Side-chain swaps in a nanobody designed against ZapA

The target is cell division protein ZapA from a Bacteroidales bacterium: MKQRITIRIAGKEFELDVDAASEEKIRAAVKRINQRIFEKSSGYPMVPRDEILSMILLEEEVRLVEFETLRDKEKEKLLQQLHTLDERLGEYLIGR

The starting nanobody, numbered sequentially rather than by antibody convention, is: EVQLVESGGGLVQAGGSLRLSCVASGITLEDSLLAWYRQPPGNERDWVATIHDDDTAYADSVKGRFTVSRDNAKNTLYLQMNSLEPEDTATYYCWDQWVQIWGQGTLVTVSS

Structure prediction before any mutation:
Amino acid sequence: MKQRITIRIAGKEFELDVDAASEEKIRAAVKRINQRIFEKSSGYPMVPRDEILSMILLEEEVRLVEFETLRDKEKEKLLQQLHTLDERLGEYLIGR
Amino acid sequence: EVQLVESGGGLVQAGGSLRLSCVASGITLEDSLLAWYRQPPGNERDWVATIHDDDTAYADSVKGRFTVSRDNAKNTLYLQMNSLEPEDTATYYCWDQWVQIWGQGTLVTVSS
């Protein structure tokens, strides 16, 4: 189920087709991006918009890479735990 | 065409107050990151204040004395300057960081 929404980032309007379930998260992300833009711009008052946005994009991509690494490690742990449980259940059922 | 036009400068005695205005045309200030800069005679432009949405920031030298604000209905940026000192003497410029344009400036002279 798609909705067409309008968002504003760094003074530019965008129209997007988004899942209704995702709209709240997208709007929260937009608010965070605009706050990050203000904070970064205050430290670099003469730097143009595209350079400010590039700095923020890099920072967010570094965070994403870090989170994906952690998530993959946790996923490997969970899969190993499920394999162990499956082996225990199979041994129980065979023993009975 | 996109323009920023400052006004409100003039001669004032130390301890006095002035309010500067920057009227924009061709752009909507509500959507922009806006700042005031000042250039003392013979010196570089120094940052004074920034406003974006509800967030403001000020240079240490003007904190508590200057207030930046915006009237979106008039498409106008303001700088209220109180407790002026001779060191505040400068040409004051309006800056739109997103569009990367300056106004032409308005001269403020603070006499002893």

All structures and binding effects described here are computed predictions, not experimental measurements.

The first step is Asp31Gln/Asp55Trp. In CDR1, Asp31 forms a salt bridge with target Arg8 and touches Gly11; in CDR2, Asp55 rests on target Phe38. The predicted effect is probably neutral, and the parent sequence stands. No reliable pose emerges to explain this.

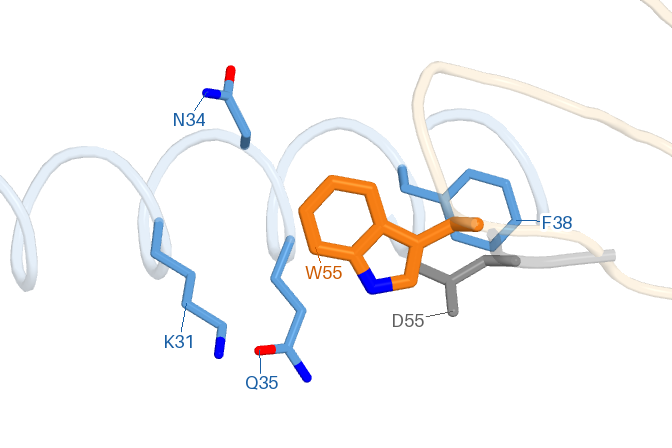
Asp55Trp near target Asn34, Gln35 and Phe38, with the old side chain gray, the new orange and target residues blue. Only one of the repeated predictions is pictured each time, with dashes for its possible hydrogen bonds; the text follows the consensus of the predictions, so the two can differ.

Next comes Leu33Phe/Gln100Met. Leu33 (CDR1) grazes target Phe38 and Ser41, while Gln100 (CDR3) contacts target Pro48. With these swaps in place, the target is predicted to be engaged less well than by the parent sequence. The placement is too uncertain to implicate either swap.

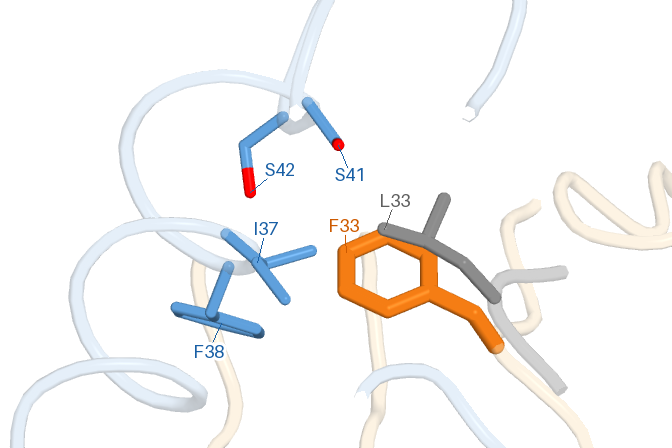
Leu33Phe beside target Ile37, Phe38 and Ser41.

In His52Phe/Gln97Phe, His52 (CDR2) lies against target Phe38, and Gln97 (CDR3) touches target Pro45 and hydrogen-bonds to the backbone of Tyr44 and Val47. Incorporating the pair is predicted to boost affinity, and both are carried forward. Phe52 meets target Asn34 and Phe38, while Phe97 settles among target Ile37, Ser41, Arg49 and Ile52. Burying these rings plausibly outweighs the lost hydrogen bonds, including one from binder Trp95, though their contributions cannot be separated.

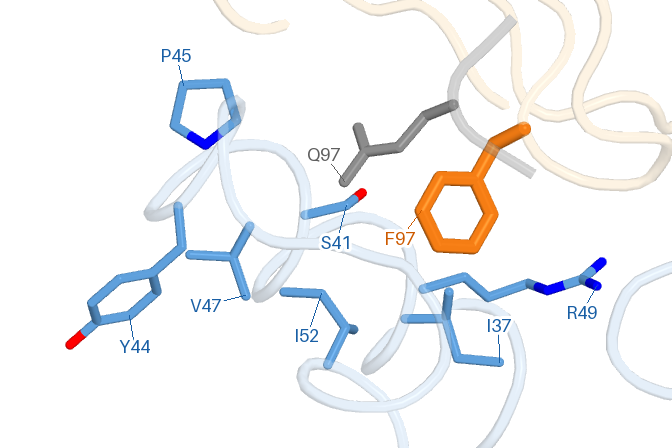
Gln97Phe among target Ile37, Ser41, Pro45, Arg49 and Ile52.

Ile51Trp/Asp55Asn alters CDR2, where Ile51 brushes target Phe38 and Asp55 both contacts that ring and hydrogen-bonds to target Gln35. The variant is probably a worse binder, by prediction, and is set aside. Both new residues repeat the old contacts, leaving the decline unexplained.

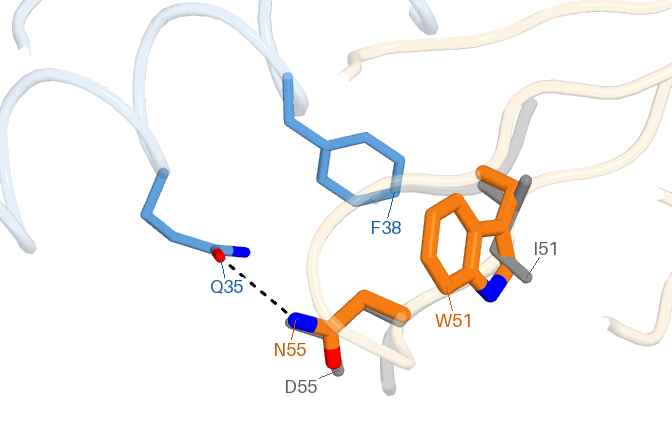
Ile51Trp/Asp55Asn near target Gln35 and Phe38.

The following step is Thr56Val/Trp98Phe. Thr56 (CDR2) skims target Phe38; Trp98 (CDR3) touches target Ala10, Gly11 and Ile37 and donates or accepts a backbone hydrogen bond with Arg49. With both swaps, modelled engagement falls below that of the parent sequence. Val56 stays peripheral, while Phe98 loses Ile37 and the hydrogen bond, which may have steadied the loop.

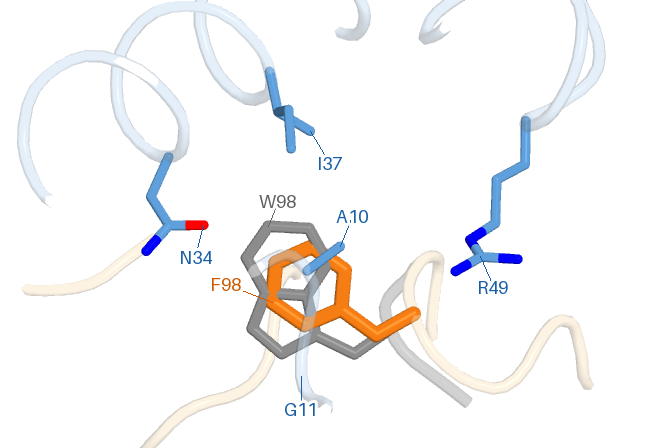
Trp98Phe near target Ala10, Gly11, Ile37 and Arg49.

Asp55Asn/Gln100Asp replaces the aspartate at target Gln35 and Phe38 and a glutamine now lying against target Arg49. Incorporating them is expected to raise affinity, and both join the parent sequence. Asn55 keeps only Phe38, Asp100 stays against Arg49, and binder Asp31 gains a backbone hydrogen bond with target Gly11. A negative charge may suit the arginine's surroundings, although no salt bridge appears and neither swap is isolated.

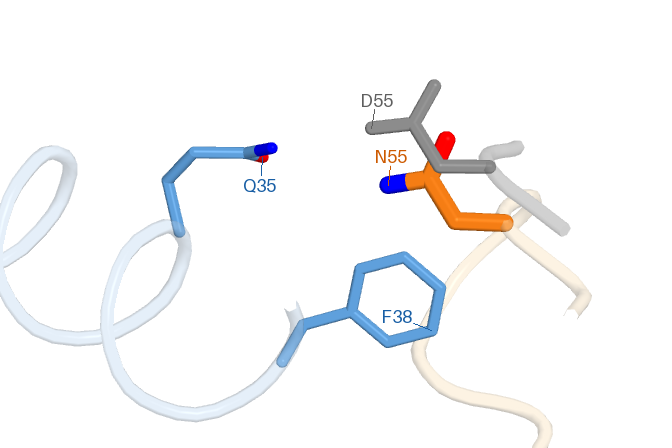
Asp55Asn beside target Gln35 and Phe38.

Asp31Glu/Phe97Met changes the residue bonded to target Arg8 and Gly11, along with the ring now contacting target Ala10, Ile37, Arg49 and Leu53. The prediction is probably a much worse binder, so the parent sequence remains. Glu31 keeps the salt bridge but loses the backbone bond, and Met97 reaches target Ile37, Arg49 and Ile52. A flexible thioether may fill this hydrophobic site less well than a ring.

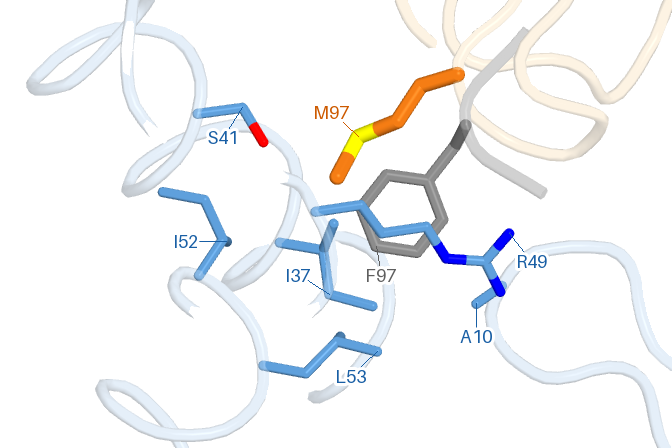
Phe97Met among target Ile37, Arg49, Ile52 and Leu53.

Leu33Phe/Phe97Leu exchanges that same ring and a leucine resting on target Ile37, Phe38 and Ser41. With these in place, predicted engagement is far poorer than for the parent sequence. No dependable pose is available, but both variants carrying Phe33 have fared badly, perhaps because space there is limited.

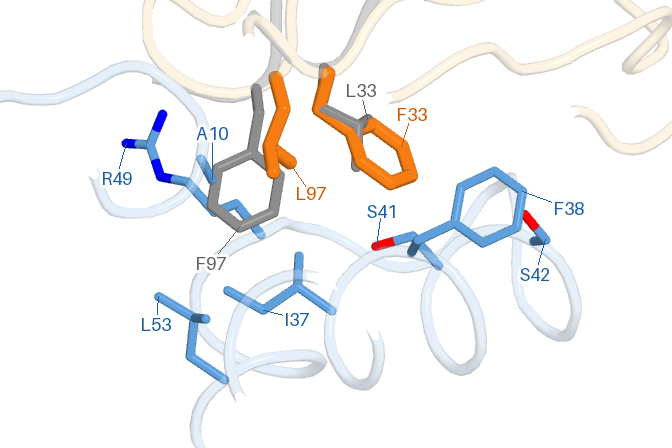
Leu33Phe/Phe97Leu near target Ile37, Phe38, Ser41 and Arg49.

In Thr56Val/Val99Ser, Thr56 only grazes target Phe38, and Val99 (CDR3) has no persistent target contact. Incorporating the pair is predicted to improve affinity, and both are retained. Val56 remains marginal and Ser99 just reaches target Arg49. Elsewhere, binder Ala57, Trp95 and Phe97 pick up target Phe38, Arg49 and Ser41, respectively, while some other contacts lapse. The benefit may therefore be indirect, arising from how the loops settle.

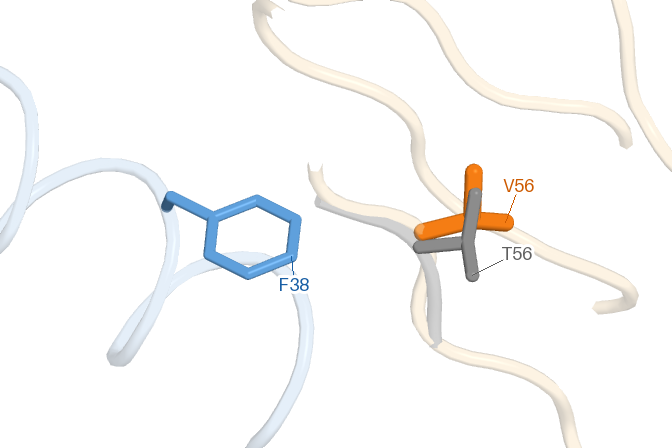
Thr56Val beside target Phe38.

Asp53Glu/Trp98Ala follows. Asp53 (CDR2) makes no steady contact, whereas Trp98 now covers target Ala10, Lys12 and Phe14 and bonds to Arg49 through its backbone. The computed change is probably neutral, and it is not adopted. Glu53 stays clear of the target; Ala98 loses the packing but keeps the hydrogen bond. Since Phe98 lost that bond, the backbone may matter more here than side-chain size.

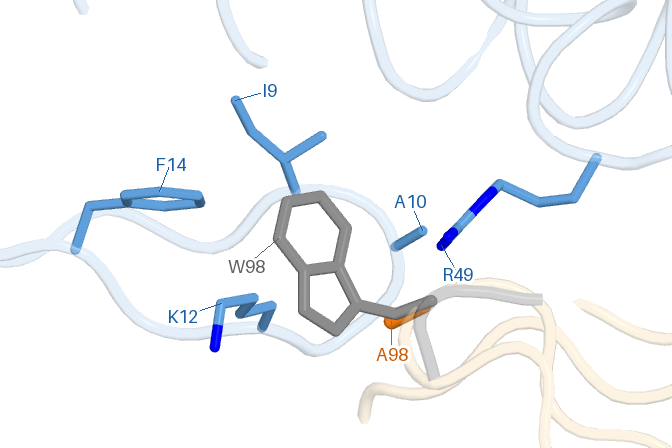
Trp98Ala near target Ala10, Lys12, Phe14 and Arg49.

Asp31Glu/Asp54Glu lengthens two acids, the first engaging target Arg8 and Gly11, the second, in CDR2, lacking a regular partner. With both in place, the target is predicted to be held about as well as by the parent sequence, which stands. Glu31 preserves the interactions and Glu54 adds none. This tolerance points to Met97 as the likelier cause of the Asp31Glu/Phe97Met decline.

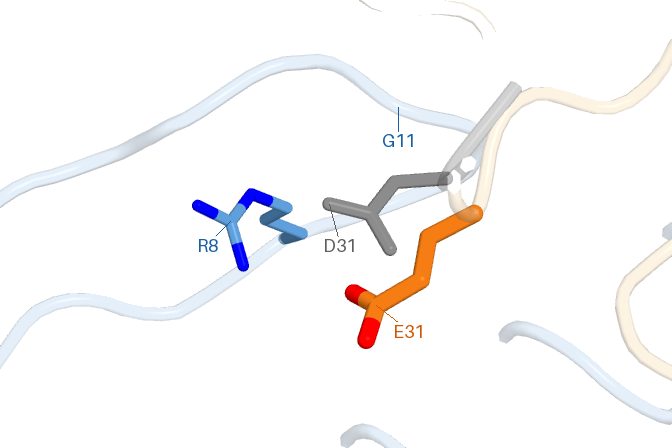
Asp31Glu beside target Arg8 and Gly11.

Trp95Tyr/Asp100Phe replaces two CDR3 residues that lie against target Arg49. Incorporating them is expected to reduce affinity sharply, and they are dropped. The pose is unresolved, although a hydrophobic residue at binder position 100 again accompanies a decline, as methionine did.

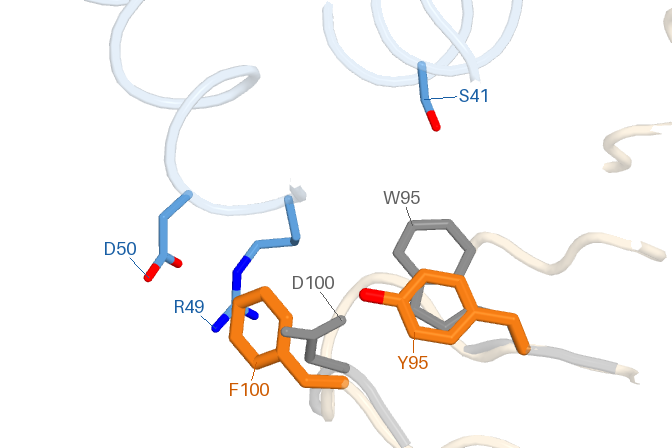
Trp95Tyr/Asp100Phe laid onto the earlier design's pose, near target Ser41, Arg49 and Asp50.

In Ile51Tyr/Phe97Leu, Ile51 skirts target Phe38, while Phe97 contacts target Ile37, Ser41, Arg49, Ile52 and Leu53, with a backbone hydrogen bond to Arg49. The modelled variant is probably a far worse binder and is discarded. Tyr51 remains marginal, and Leu97 keeps only the packing against Arg49. Leucine seems too short to span the site, though bulk at binder position 51 may also contribute.

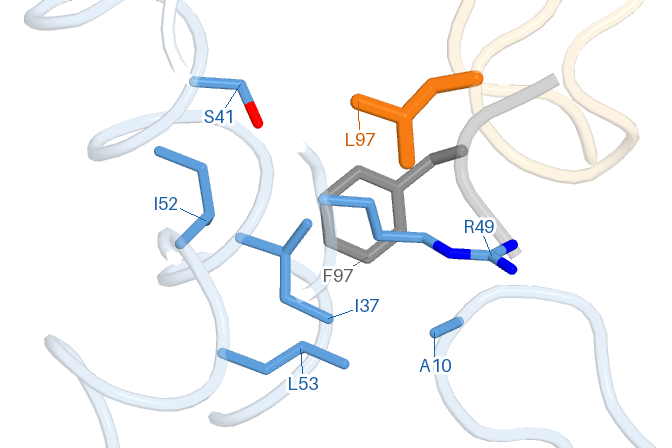
Phe97Leu among target Ile37, Ser41, Arg49, Ile52 and Leu53.

Thr50Trp/Asn55Tyr enlarges two CDR2 residues touching target Phe38. With these swaps, predicted engagement drops far below that of the parent sequence. Crowding around Phe38 is conceivable, but there is no trustworthy pose to show it.

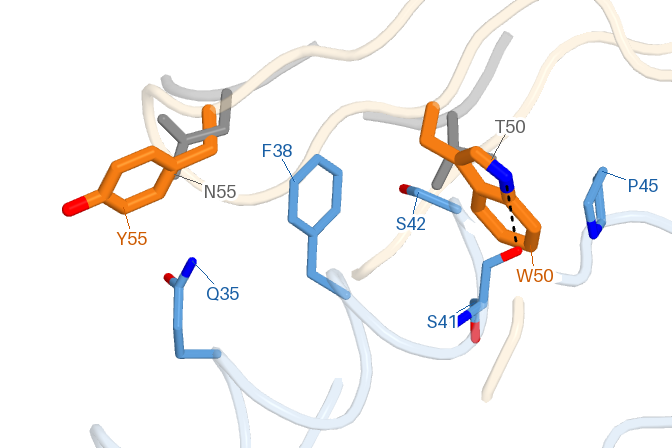
Thr50Trp/Asn55Tyr around target Gln35, Phe38 and Ser42.

Asp31Leu/Phe97Gly replaces the partner of target Arg8 and the ring between target Ile37 and Leu53. Incorporating both is predicted to weaken binding greatly, so neither is kept. The variant cannot be placed with confidence, but leucine cannot form a salt bridge and glycine would presumably leave the hydrophobic site empty.

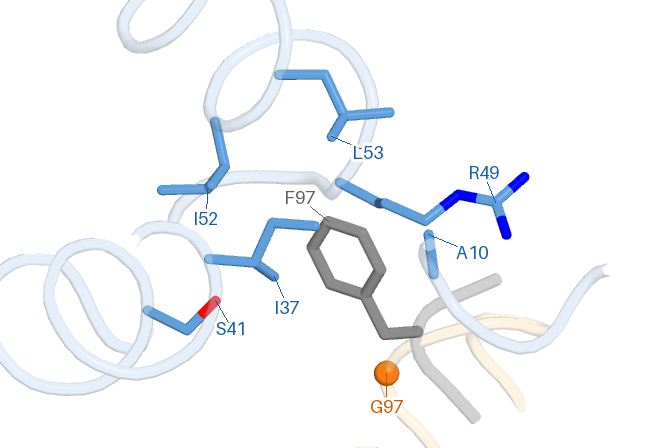
Phe97Gly among target Ile37, Arg49, Ile52 and Leu53.

Phe52Trp/Asn55Thr concerns two residues on target Phe38, with Phe52 also touching target Asn34. This is probably a neutral change in predicted binding, and the parent sequence stays. Trp52 and Thr55 make the same contacts, suggesting that this surface accepts either ring and another small polar neighbour.

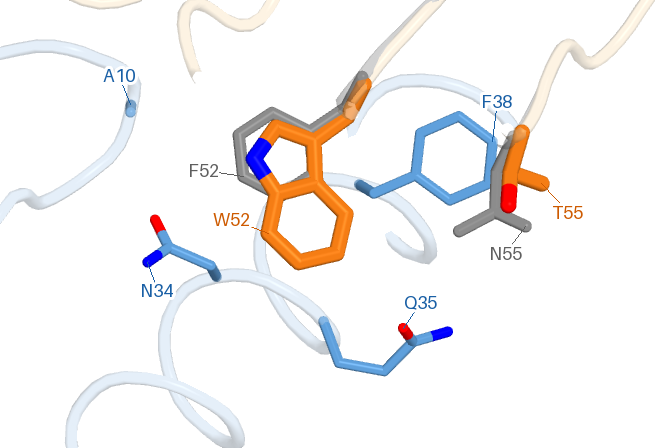
Phe52Trp/Asn55Thr near target Asn34 and Phe38.

Asn55Trp/Phe97Trp enlarges the asparagine on target Phe38 and the ring beside target Ile37, Arg49 and Ile52. With both in place, the target is predicted to be engaged less well than by the parent sequence. Trp55 spreads onto target Asn34 and Gln35. Trp97 gains target Ala10 and a hydrogen bond to Ser41, but loses Ile52 and the backbone bond to Arg49. The larger ring may sit less snugly, although Trp55 could share responsibility.

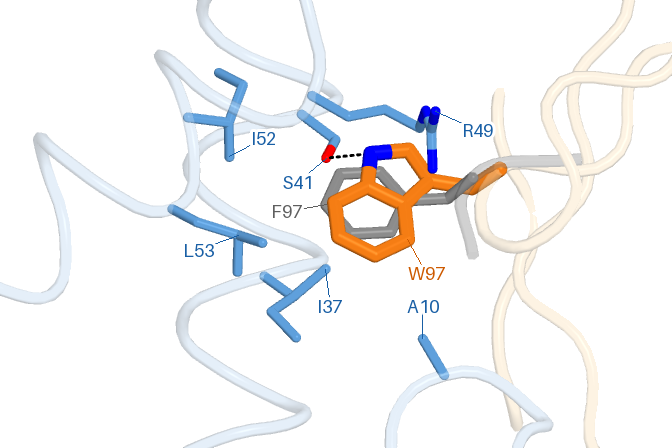
Phe97Trp among target Ala10, Ile37, Ser41, Arg49 and Leu53.

The best design carries His52Phe/Asp55Asn/Thr56Val/Gln97Phe/Val99Ser/Gln100Asp. It is predicted to bind far better than the starting nanobody, with moderate confidence in the modelled interface.

Its sequence is: EVQLVESGGGLVQAGGSLRLSCVASGITLEDSLLAWYRQPPGNERDWVATIFDDNVAYADSVKGRFTVSRDNAKNTLYLQMNSLEPEDTATYYCWDFWSDIWGQGTLVTVSS

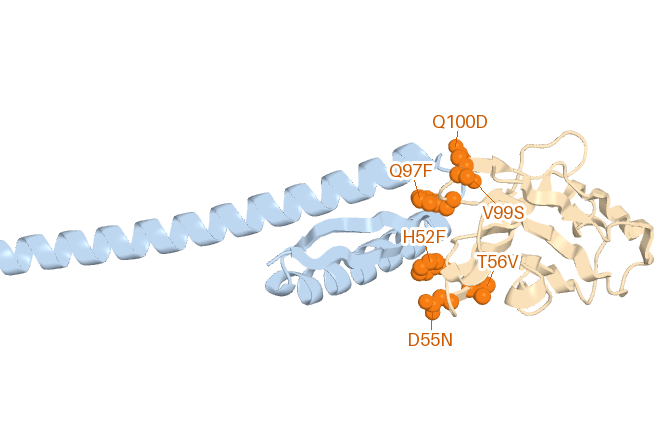
The final complex, with the target pale blue, the binder pale orange and the changed side chains as orange spheres.

The predictions favor, above all, phenylalanine at binder position 97, filling the site formed by target Ile37, Ser41, Arg49, Ile52 and Leu53. Around target Phe38 they favor an aromatic residue at binder position 52, with compact neighbours: Leu33, Thr50 and asparagine or threonine at 55. Target Arg49 is met by binder Trp95, Asp100 and the backbone of residues 97 and 98, where the Trp98 side chain appears dispensable. Either acid at binder position 31 pairs with target Arg8, while framework Tyr37 and Trp47 cover target Pro45 and its surroundings.

The predictions discourage non-aromatic residues at binder position 97, aromatic bulk at 33, 50 and 51, and hydrophobic residues at 100. Because the swaps come in pairs, each of these preferences remains an inference.